Side-chain replacements in a minibinder for a RelE/StbE family toxin

The target is a type II toxin-antitoxin mRNA interferase toxin of the RelE/StbE family from Cytophagales, with this sequence: MVEIILTELAWDDLDEITDFIAQDSPHYAQEFSERVFERIDQLYQNPRMGRMVPRYHHEDFRELILHGYRIMYRIYSPEKILIMRIIHGAQDYL

The starting design is a 70-residue minibinder: MREERRRELEEEMRELKAEAKELLREFREFERTADEDDEEDRYTRRAFKFRFKLYRFMMEAVAQELEALQ

Computed backbone of the complex, before any changes:
């Protein structure tokens, strides 16, 4: 069984995004969060469905795209996936 | 129109309150055995915190719109 876990940084990212969206639409903030988790849940069946993150040059560091956001994750082991960050597509983190 | 909108908002508030009440019941059950030093329990608590926040945002928005219809 694959376990998928959001890191504290990924939770903080999701908080920041939903706080921003909720300023205009609390219901869309809820819908966005649902879409994020639905997208993440697809990794249960296909852990490698995201594309490789160019910066890391390593096939286990991958990302999903959702409405201009990047959900960055790491395949930590055959049974564990870490959601590392959720960031706006124009933003690079270091 | 104004009365129809008020009725929609009141129904939405009732639904949100029912959902938040169920979430609170789940949280109370979790808290009965939760260990502050356990990593999995801290993760679960973090997830509850996020879910409560979203219900608060939605309920606050509905309440504000209802007040504006006064």
């Amino acid at each position: 069984m694959v376990e998928i876990i959001l890191t504290e940084l990924a939770w903080d990212d999701l908080d920041e995004i939903t706080d921003f969206i909720a300023q205009d639409s609390p219901h869309y903030a809820q819908e966005f969060s649902e879409r994020v988790f639905e997208r993440i849940d697809q990794l249960y069946q296909n852990p490698r469905m995201g594309r490789m993150v160019p910066r890391y040059h390593h096939e286990d560091f991958r990302e999903l795209i959702l409405h201009g956001y990047r959900i960055m994750y790491r395949i930590y082991s055959p049974e564990k996936i870490l959601i590392m960050r959720i960031i706006h597509g124009a933003q690079d983190y270091l | 129109m104004r009365e129809e909108r008020r009725r929609e908002l009141e129904e939405e508030m009732r639904e949100l309150k029912a959902e938040a009440k169920e979430l609170l019941r789940e949280f109370r059950e979790f808290e009965r055995t939760a260990d502050e030093d356990d990593e999995e329990d801290r993760y679960t608590r973090r997830a509850f915190k996020f879910r409560f926040k979203l219900y608060r945002f939605m309920m606050e928005a509905v309440a504000q719109e209802l007040e504006a219809l006064q």

The site is largely helical, running from target Trp11 and Asp15 past Pro26 and Gln30 to Phe37, with a strand (Glu3 to Leu6) alongside. The binder meets it mainly through its second helix. All structures and binding outcomes here are computational predictions, and none has been measured. Each mutant is compared with the parent sequence, meaning the best design so far, which at first is the starting design.

1. Leu54→His. Binder Leu54 lies in the second helix, as does every position replaced below, and rests against target Gln30. The mutant is a much poorer predicted binder, and Leu54 stays. The complex cannot be modelled with confidence, so new contacts are unknown. Histidine's rigid, polar ring may be a bad fit where leucine offers a compact hydrocarbon surface.

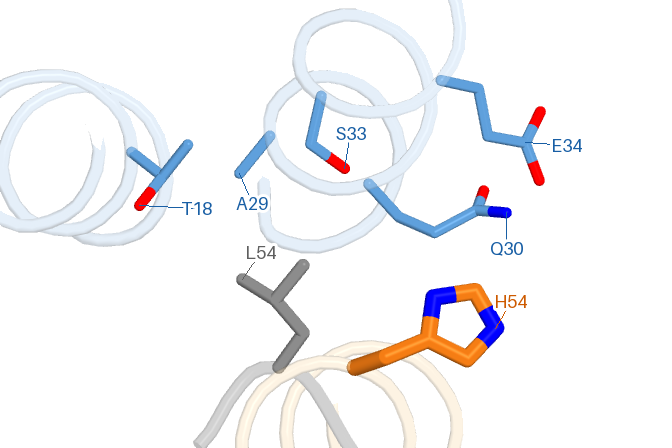
Leu54→His near target Thr18, Ala29, Gln30, Ser33 and Glu34, with the old side chain gray, the new one orange and target residues blue. Here and below, any dashes link polar atoms that lie close in one sampled model; some don't hold up in repeat predictions, and the text doesn't count them.

2. Phe57→Leu. The ring of binder Phe57 covers target Asp19, Ala22 and Pro26. With leucine, the design is a comparable predicted binder, and the parent sequence is kept. Leu57 only grazes the same residues, while binder Glu39 picks up a salt bridge to target Lys80. Either close packing at position 57 contributes little, or the distant salt bridge offsets its loss.

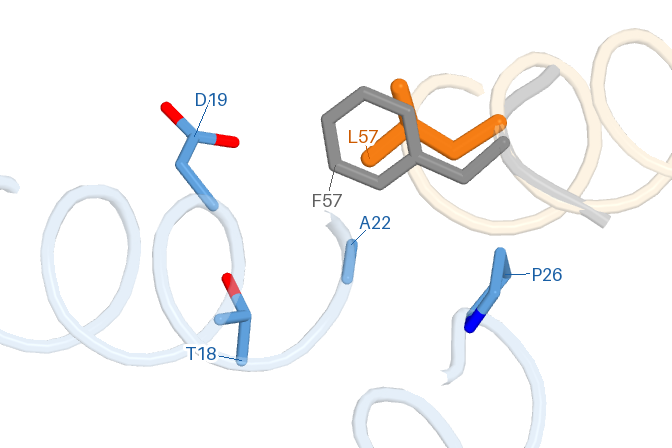
Phe57→Leu beside target Thr18, Asp19, Ala22 and Pro26.

3. Arg46→Ala. Binder Arg46 forms salt bridges with target Glu8, Asp12 and Asp15 and lies against Trp11. The result is a far poorer predicted binder, which is set aside. No reliable arrangement of the two chains emerges. Alanine has neither the charge to pair with the acidic patch nor the length to cover the tryptophan, so either loss could be responsible.

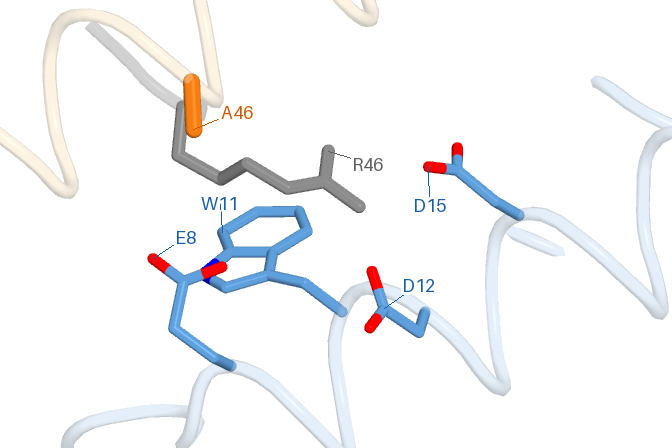
Arg46→Ala, with the mutant superimposed on the parent's pose, near target Glu8, Trp11, Asp12 and Asp15.

4. Leu54→Thr. Here the binder leucine that leans on target Gln30 gives way to a shorter, branched side chain with a hydroxyl. This mutant is a poorer predicted binder and is not carried forward. Thr54 makes only light contact with target Gln30 and Ser33, and neighbouring binder Lys53 loses its hydrogen bond to target Thr18. The hydroxyl finds no evident partner, which suggests that this spot prefers nonpolar packing.

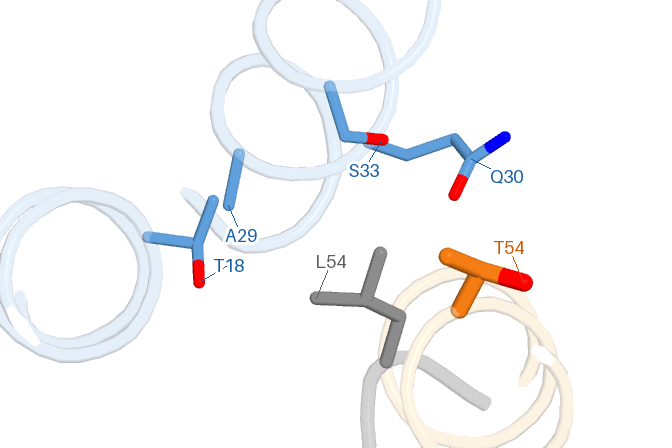
Leu54→Thr among target Thr18, Ala29, Gln30 and Ser33.

5. Leu54→Phe. The same binder leucine, in contact with target Gln30, becomes a larger, aromatic residue. Phenylalanine makes a poorer predicted binder, so leucine remains. The ring reaches target Thr18, Ala29 and Ser33 as well as Gln30, and this wider contact does not itself explain the decline. One possibility is that the ring is too bulky to let the helices settle together.

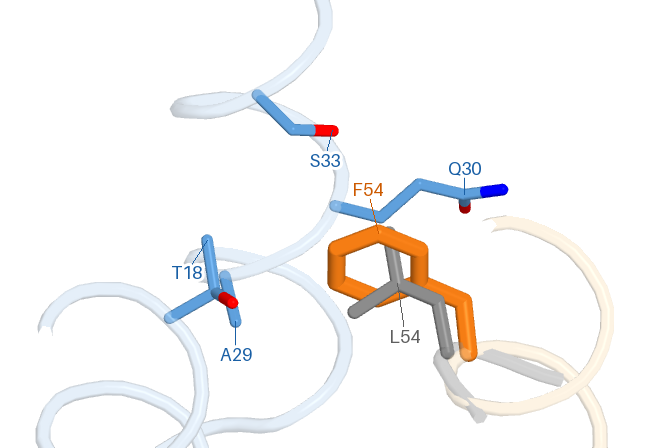
Leu54→Phe facing target Thr18, Ala29, Gln30 and Ser33.

6. Ala61→Val. The methyl group of binder Ala61 sits against target Pro26. The valine mutant is a poorer predicted binder and is dropped. Its placement on the target is uncertain, leaving no contacts to interpret. Valine may crowd the proline, and its branching close to the backbone also makes it less comfortable in a helix than alanine.

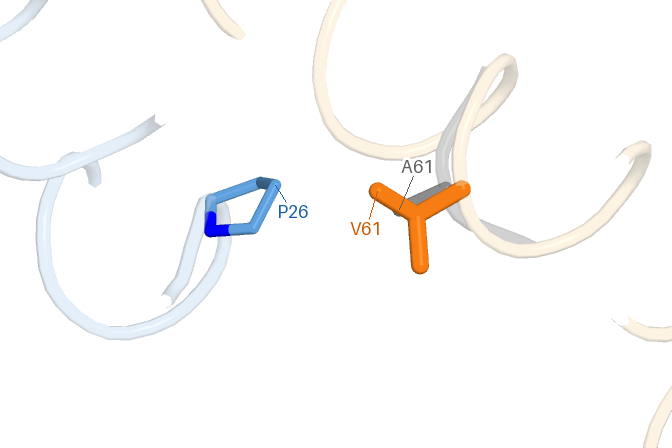
Ala61→Val next to target Pro26.

7. Tyr43→Phe. Binder Tyr43 lies against target Ile5, Leu6 and Trp11 and hydrogen-bonds to the Leu6 backbone. Without the hydroxyl, the design is about as good a predicted binder as before, and the parent sequence stands. Phe43 keeps the packing but gives up the hydrogen bond, and binder Glu39 gains a salt bridge to target Lys80. The tyrosine's hydrogen bond seems to add little in this pose, unless the new salt bridge compensates.

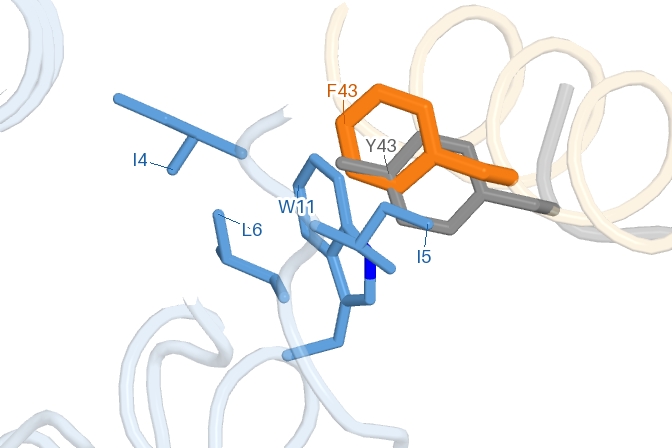
Tyr43→Phe beside target Ile4, Ile5, Leu6 and Trp11.

8. Arg46→Ile. A branched hydrocarbon takes the place of the binder arginine that pairs with target Glu8, Asp12 and Asp15 and touches Trp11. This is a much poorer predicted binder, and Arg46 is retained. The modelled complex is too uncertain to read. Isoleucine could in principle pack against tryptophan, but it offers the surrounding carboxylates nothing, so hydrophobicity alone appears insufficient.

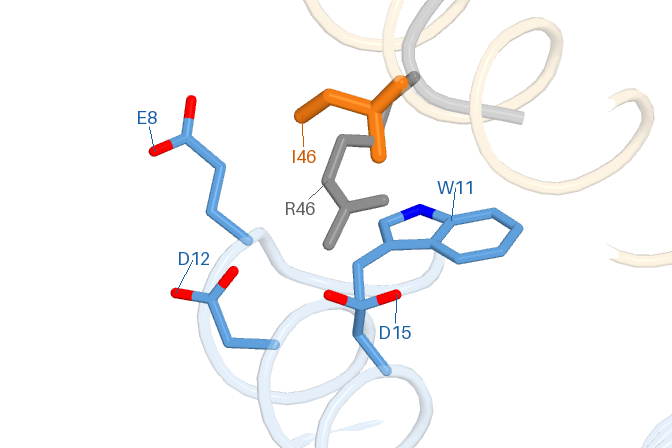
Arg46→Ile near target Glu8, Trp11, Asp12 and Asp15.

9. Arg46→Tyr. Binder Arg46, which spans target Trp11 and its acidic neighbours, is exchanged for an aromatic ring bearing a hydroxyl. The mutant is a poorer predicted binder and goes no further, although the decline is smaller than with alanine or isoleucine. Again there is no dependable model of the interface. A long, flat side chain might preserve some contact with Trp11, but a neutral hydroxyl cannot form salt bridges.

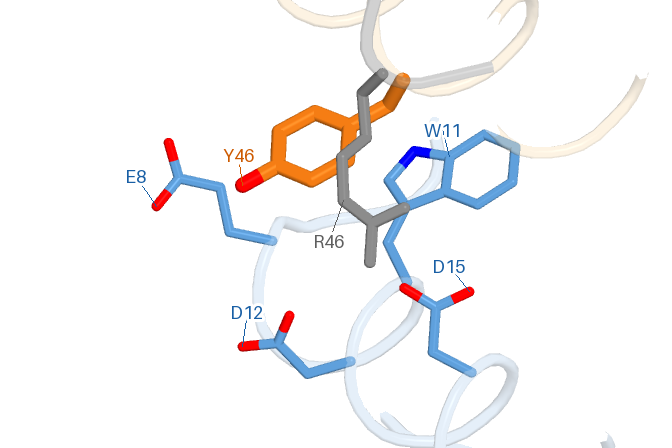
Arg46→Tyr shown with target Glu8, Trp11, Asp12 and Asp15.

10. Arg46→Phe. This replacement puts a plain aromatic ring where the binder arginine meets target Glu8, Trp11, Asp12 and Asp15. It too gives a poorer predicted binder, with no trustworthy pose, and the parent sequence is unchanged. Since phenylalanine and tyrosine fare similarly, the hydroxyl probably matters little. Either ring may mimic some of arginine's flat surface while lacking its charge.

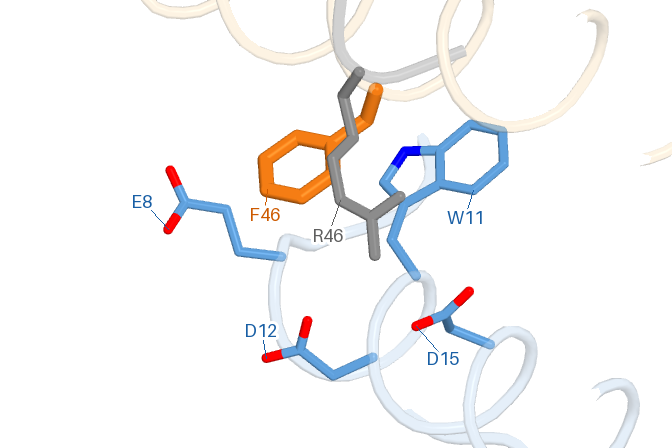
Arg46→Phe alongside target Glu8, Trp11, Asp12 and Asp15.

11. Arg46→Asp. The charge is reversed at the binder position that contacts target Glu8, Asp12, Asp15 and Trp11. Aspartate yields a far poorer predicted binder and is discarded. How the mutant would sit on the target is unresolved. In the parent's pose, its carboxylate would face an acidic surface and offer little cover for Trp11, so repulsion probably adds to the loss of the arginine's contacts.

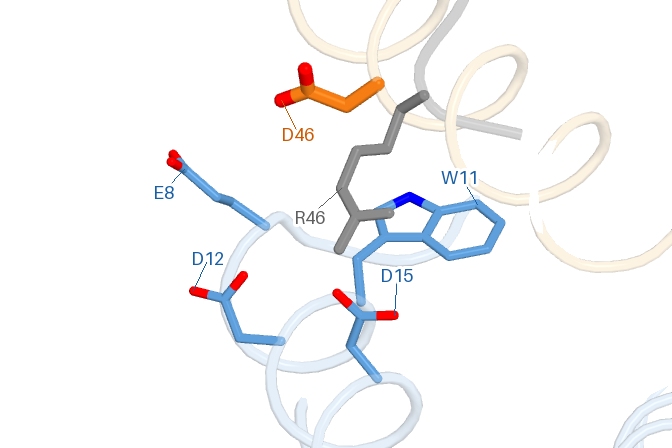
Arg46→Asp opposite target Glu8, Trp11, Asp12 and Asp15.

12. Arg46→Lys. Binder Arg46, salt-bridged to target Glu8, Asp12 and Asp15 beside Trp11, becomes another long, positive residue. The mutant is a poorer predicted binder, so arginine stays. Lys46 packs against target Glu8 and Trp11 but keeps a salt bridge only with Asp12, while binder Arg42 takes over the pairing with Glu8. Further away, binder Leu54 shifts from target Gln30 to Ser33, and binder Glu12 loses its hydrogen bond to target His27. Among the replacements tried at position 46, lysine alone gives a well-defined pose. This suggests that positive charge helps locate the binder, and that arginine's broad guanidinium group serves the acidic patch better than a single amino group.

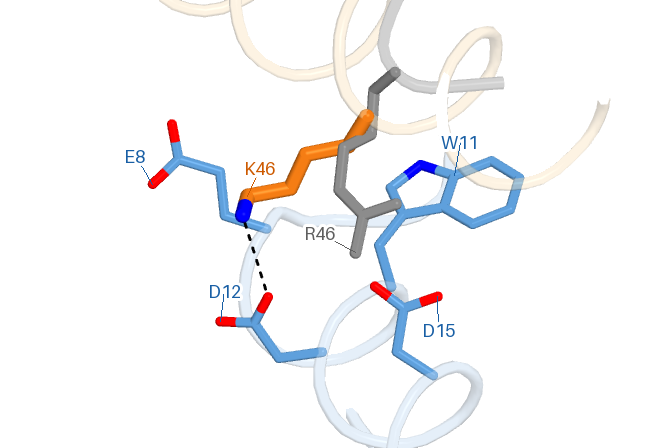
Arg46→Lys with target Glu8, Trp11, Asp12 and Asp15.

13. Ala47→Lys. Binder Ala47 makes a small contact with target Trp11. The lysine mutant is a better predicted binder and becomes the parent sequence. Lys47 extends along target Phe37 and forms a salt bridge with Asp41. The surrounding interface also adjusts: binder Glu39 packs against target Glu3 and Ile5, while binder Glu40 hydrogen-bonds to the backbone of target Ile4 and is no longer close to the like charge of Glu3. In exchange, binder Tyr43 leaves target Ile5, and binder Arg46 loses its salt bridge to target Asp12. Lysine plausibly suits this position because its hydrocarbon stem can cover an aromatic ring while its tip reaches an acid, both beyond alanine's range.

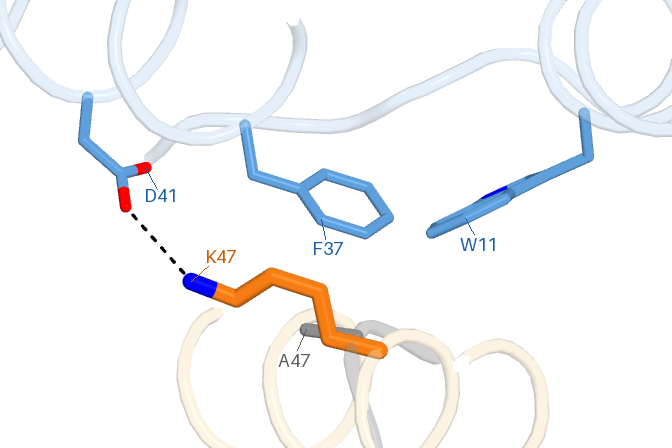
Ala47→Lys near target Trp11, Phe37 and Asp41, with the earlier binder superimposed on the new pose.

14. Leu54→Val. In the parent sequence, which now carries Lys47, binder Leu54 touches target Ala29 and Gln30. Valine gives an essentially equivalent predicted binder, and leucine is kept. Val54 still packs against Gln30, though no longer against Ala29. Valine is shaped like threonine but lacks its hydroxyl, so the results at this position point to a preference for a modest aliphatic side chain. The comparison is imperfect because histidine, threonine and phenylalanine are tested in the earlier parent.

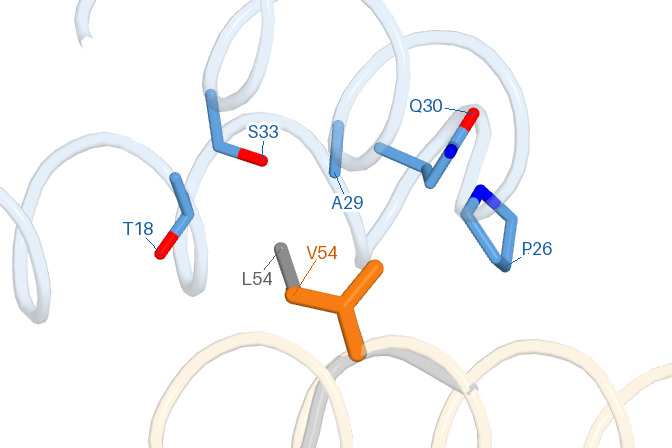
Leu54→Val amid target Thr18, Pro26, Ala29, Gln30 and Ser33.

15. Tyr43→Asn. In the current parent sequence, binder Tyr43 packs against target Ile4, Leu6 and Trp11 and hydrogen-bonds to Asp41. This mutant is a much better predicted binder, and it becomes the parent sequence, carrying Asn43 along with Lys47. Asn43 touches target Ile5 and hydrogen-bonds to both the Leu6 backbone and Trp11. Binder Glu39 gains a salt bridge to target Lys80. Not every shift looks favorable: binder Glu40 loses its hydrogen bonds to target Tyr44 and the Ile4 backbone, and both binder glutamates now lie near the like charge of target Glu3. A short amide, able to donate and accept hydrogen bonds, may fit between the strand and the tryptophan more neatly than a ring. That would be consistent with phenylalanine, which keeps the bulk, making no difference in the earlier parent.

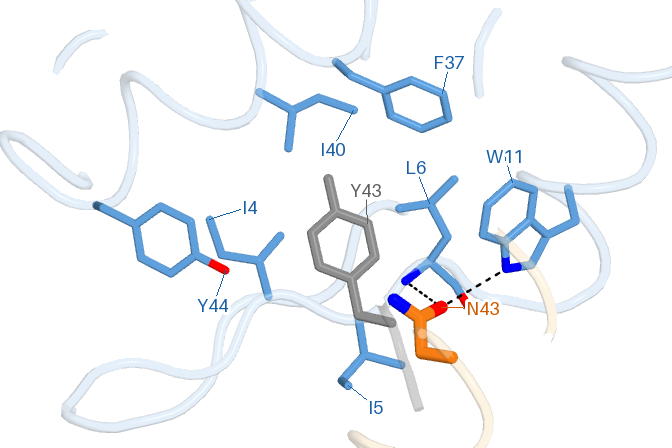
Tyr43→Asn with target Ile4, Ile5, Leu6, Trp11, Phe37, Ile40 and Tyr44.

16. Phe50→Asn. Binder Phe50 sits in the middle of the interface, against target Trp11, Leu14, Asp15, Thr18, Ser33 and Phe37. With asparagine here, the design is a far poorer predicted binder, and Phe50 is retained. No convincing model of the complex is obtained. A small polar side chain would probably leave this largely hydrophobic hollow unfilled and pay a cost for being buried in it.

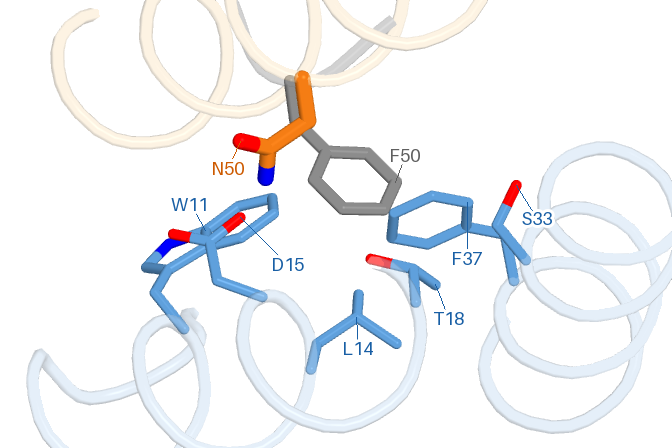
Phe50→Asn, with the mutant overlaid on the parent's pose, among target Trp11, Leu14, Asp15, Thr18, Ser33 and Phe37.

The best design overall carries Ala47→Lys and Tyr43→Asn. It is a much better predicted binder than the starting design, and its interface is modelled with confidence. Its sequence is: MREERRRELEEEMRELKAEAKELLREFREFERTADEDDEEDRNTRRKFKFRFKLYRFMMEAVAQELEALQ

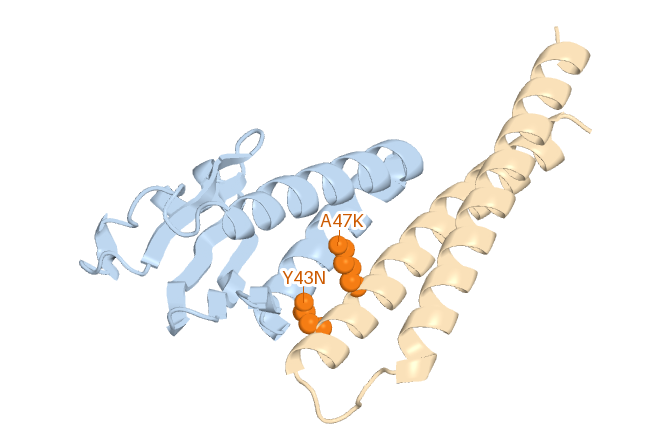
The whole final complex, with the target pale blue, the binder pale orange and the side chains that differ from the start as orange spheres.

The predictions favor a binder helix that surrounds target Trp11 with complementary side chains. Binder position 50 appears to need a large hydrophobic residue such as phenylalanine to fill the hollow beside target Trp11, Leu14 and Phe37, although only asparagine is tested against it. Position 46 favors arginine over every alternative tried, and in the final model it packs against Trp11 and pairs with Asp15. Position 47 favors lysine over alanine. Its stem ends up against target Trp11 and Phe37, while its salt bridge to Asp41 is absent from the final model and may be dispensable. Position 43 favors asparagine, at least alongside Lys47, for hydrogen bonds to Trp11 and the Leu6 backbone.

Further along the helix, the predictions favor leucine or valine at binder position 54, against target Gln30, and alanine at 61, against Pro26. Position 57 accepts phenylalanine or leucine. Binder Lys53 pairs with target Asp15 and Asp19, and binder Met58 covers target Pro26, His27 and Gln30, but neither is tested by replacement. The changes to avoid, by these predictions, are loss or reversal of the positive charge at 46, a small polar residue at 50, polar or aromatic side chains at 54, and branched bulk at 61.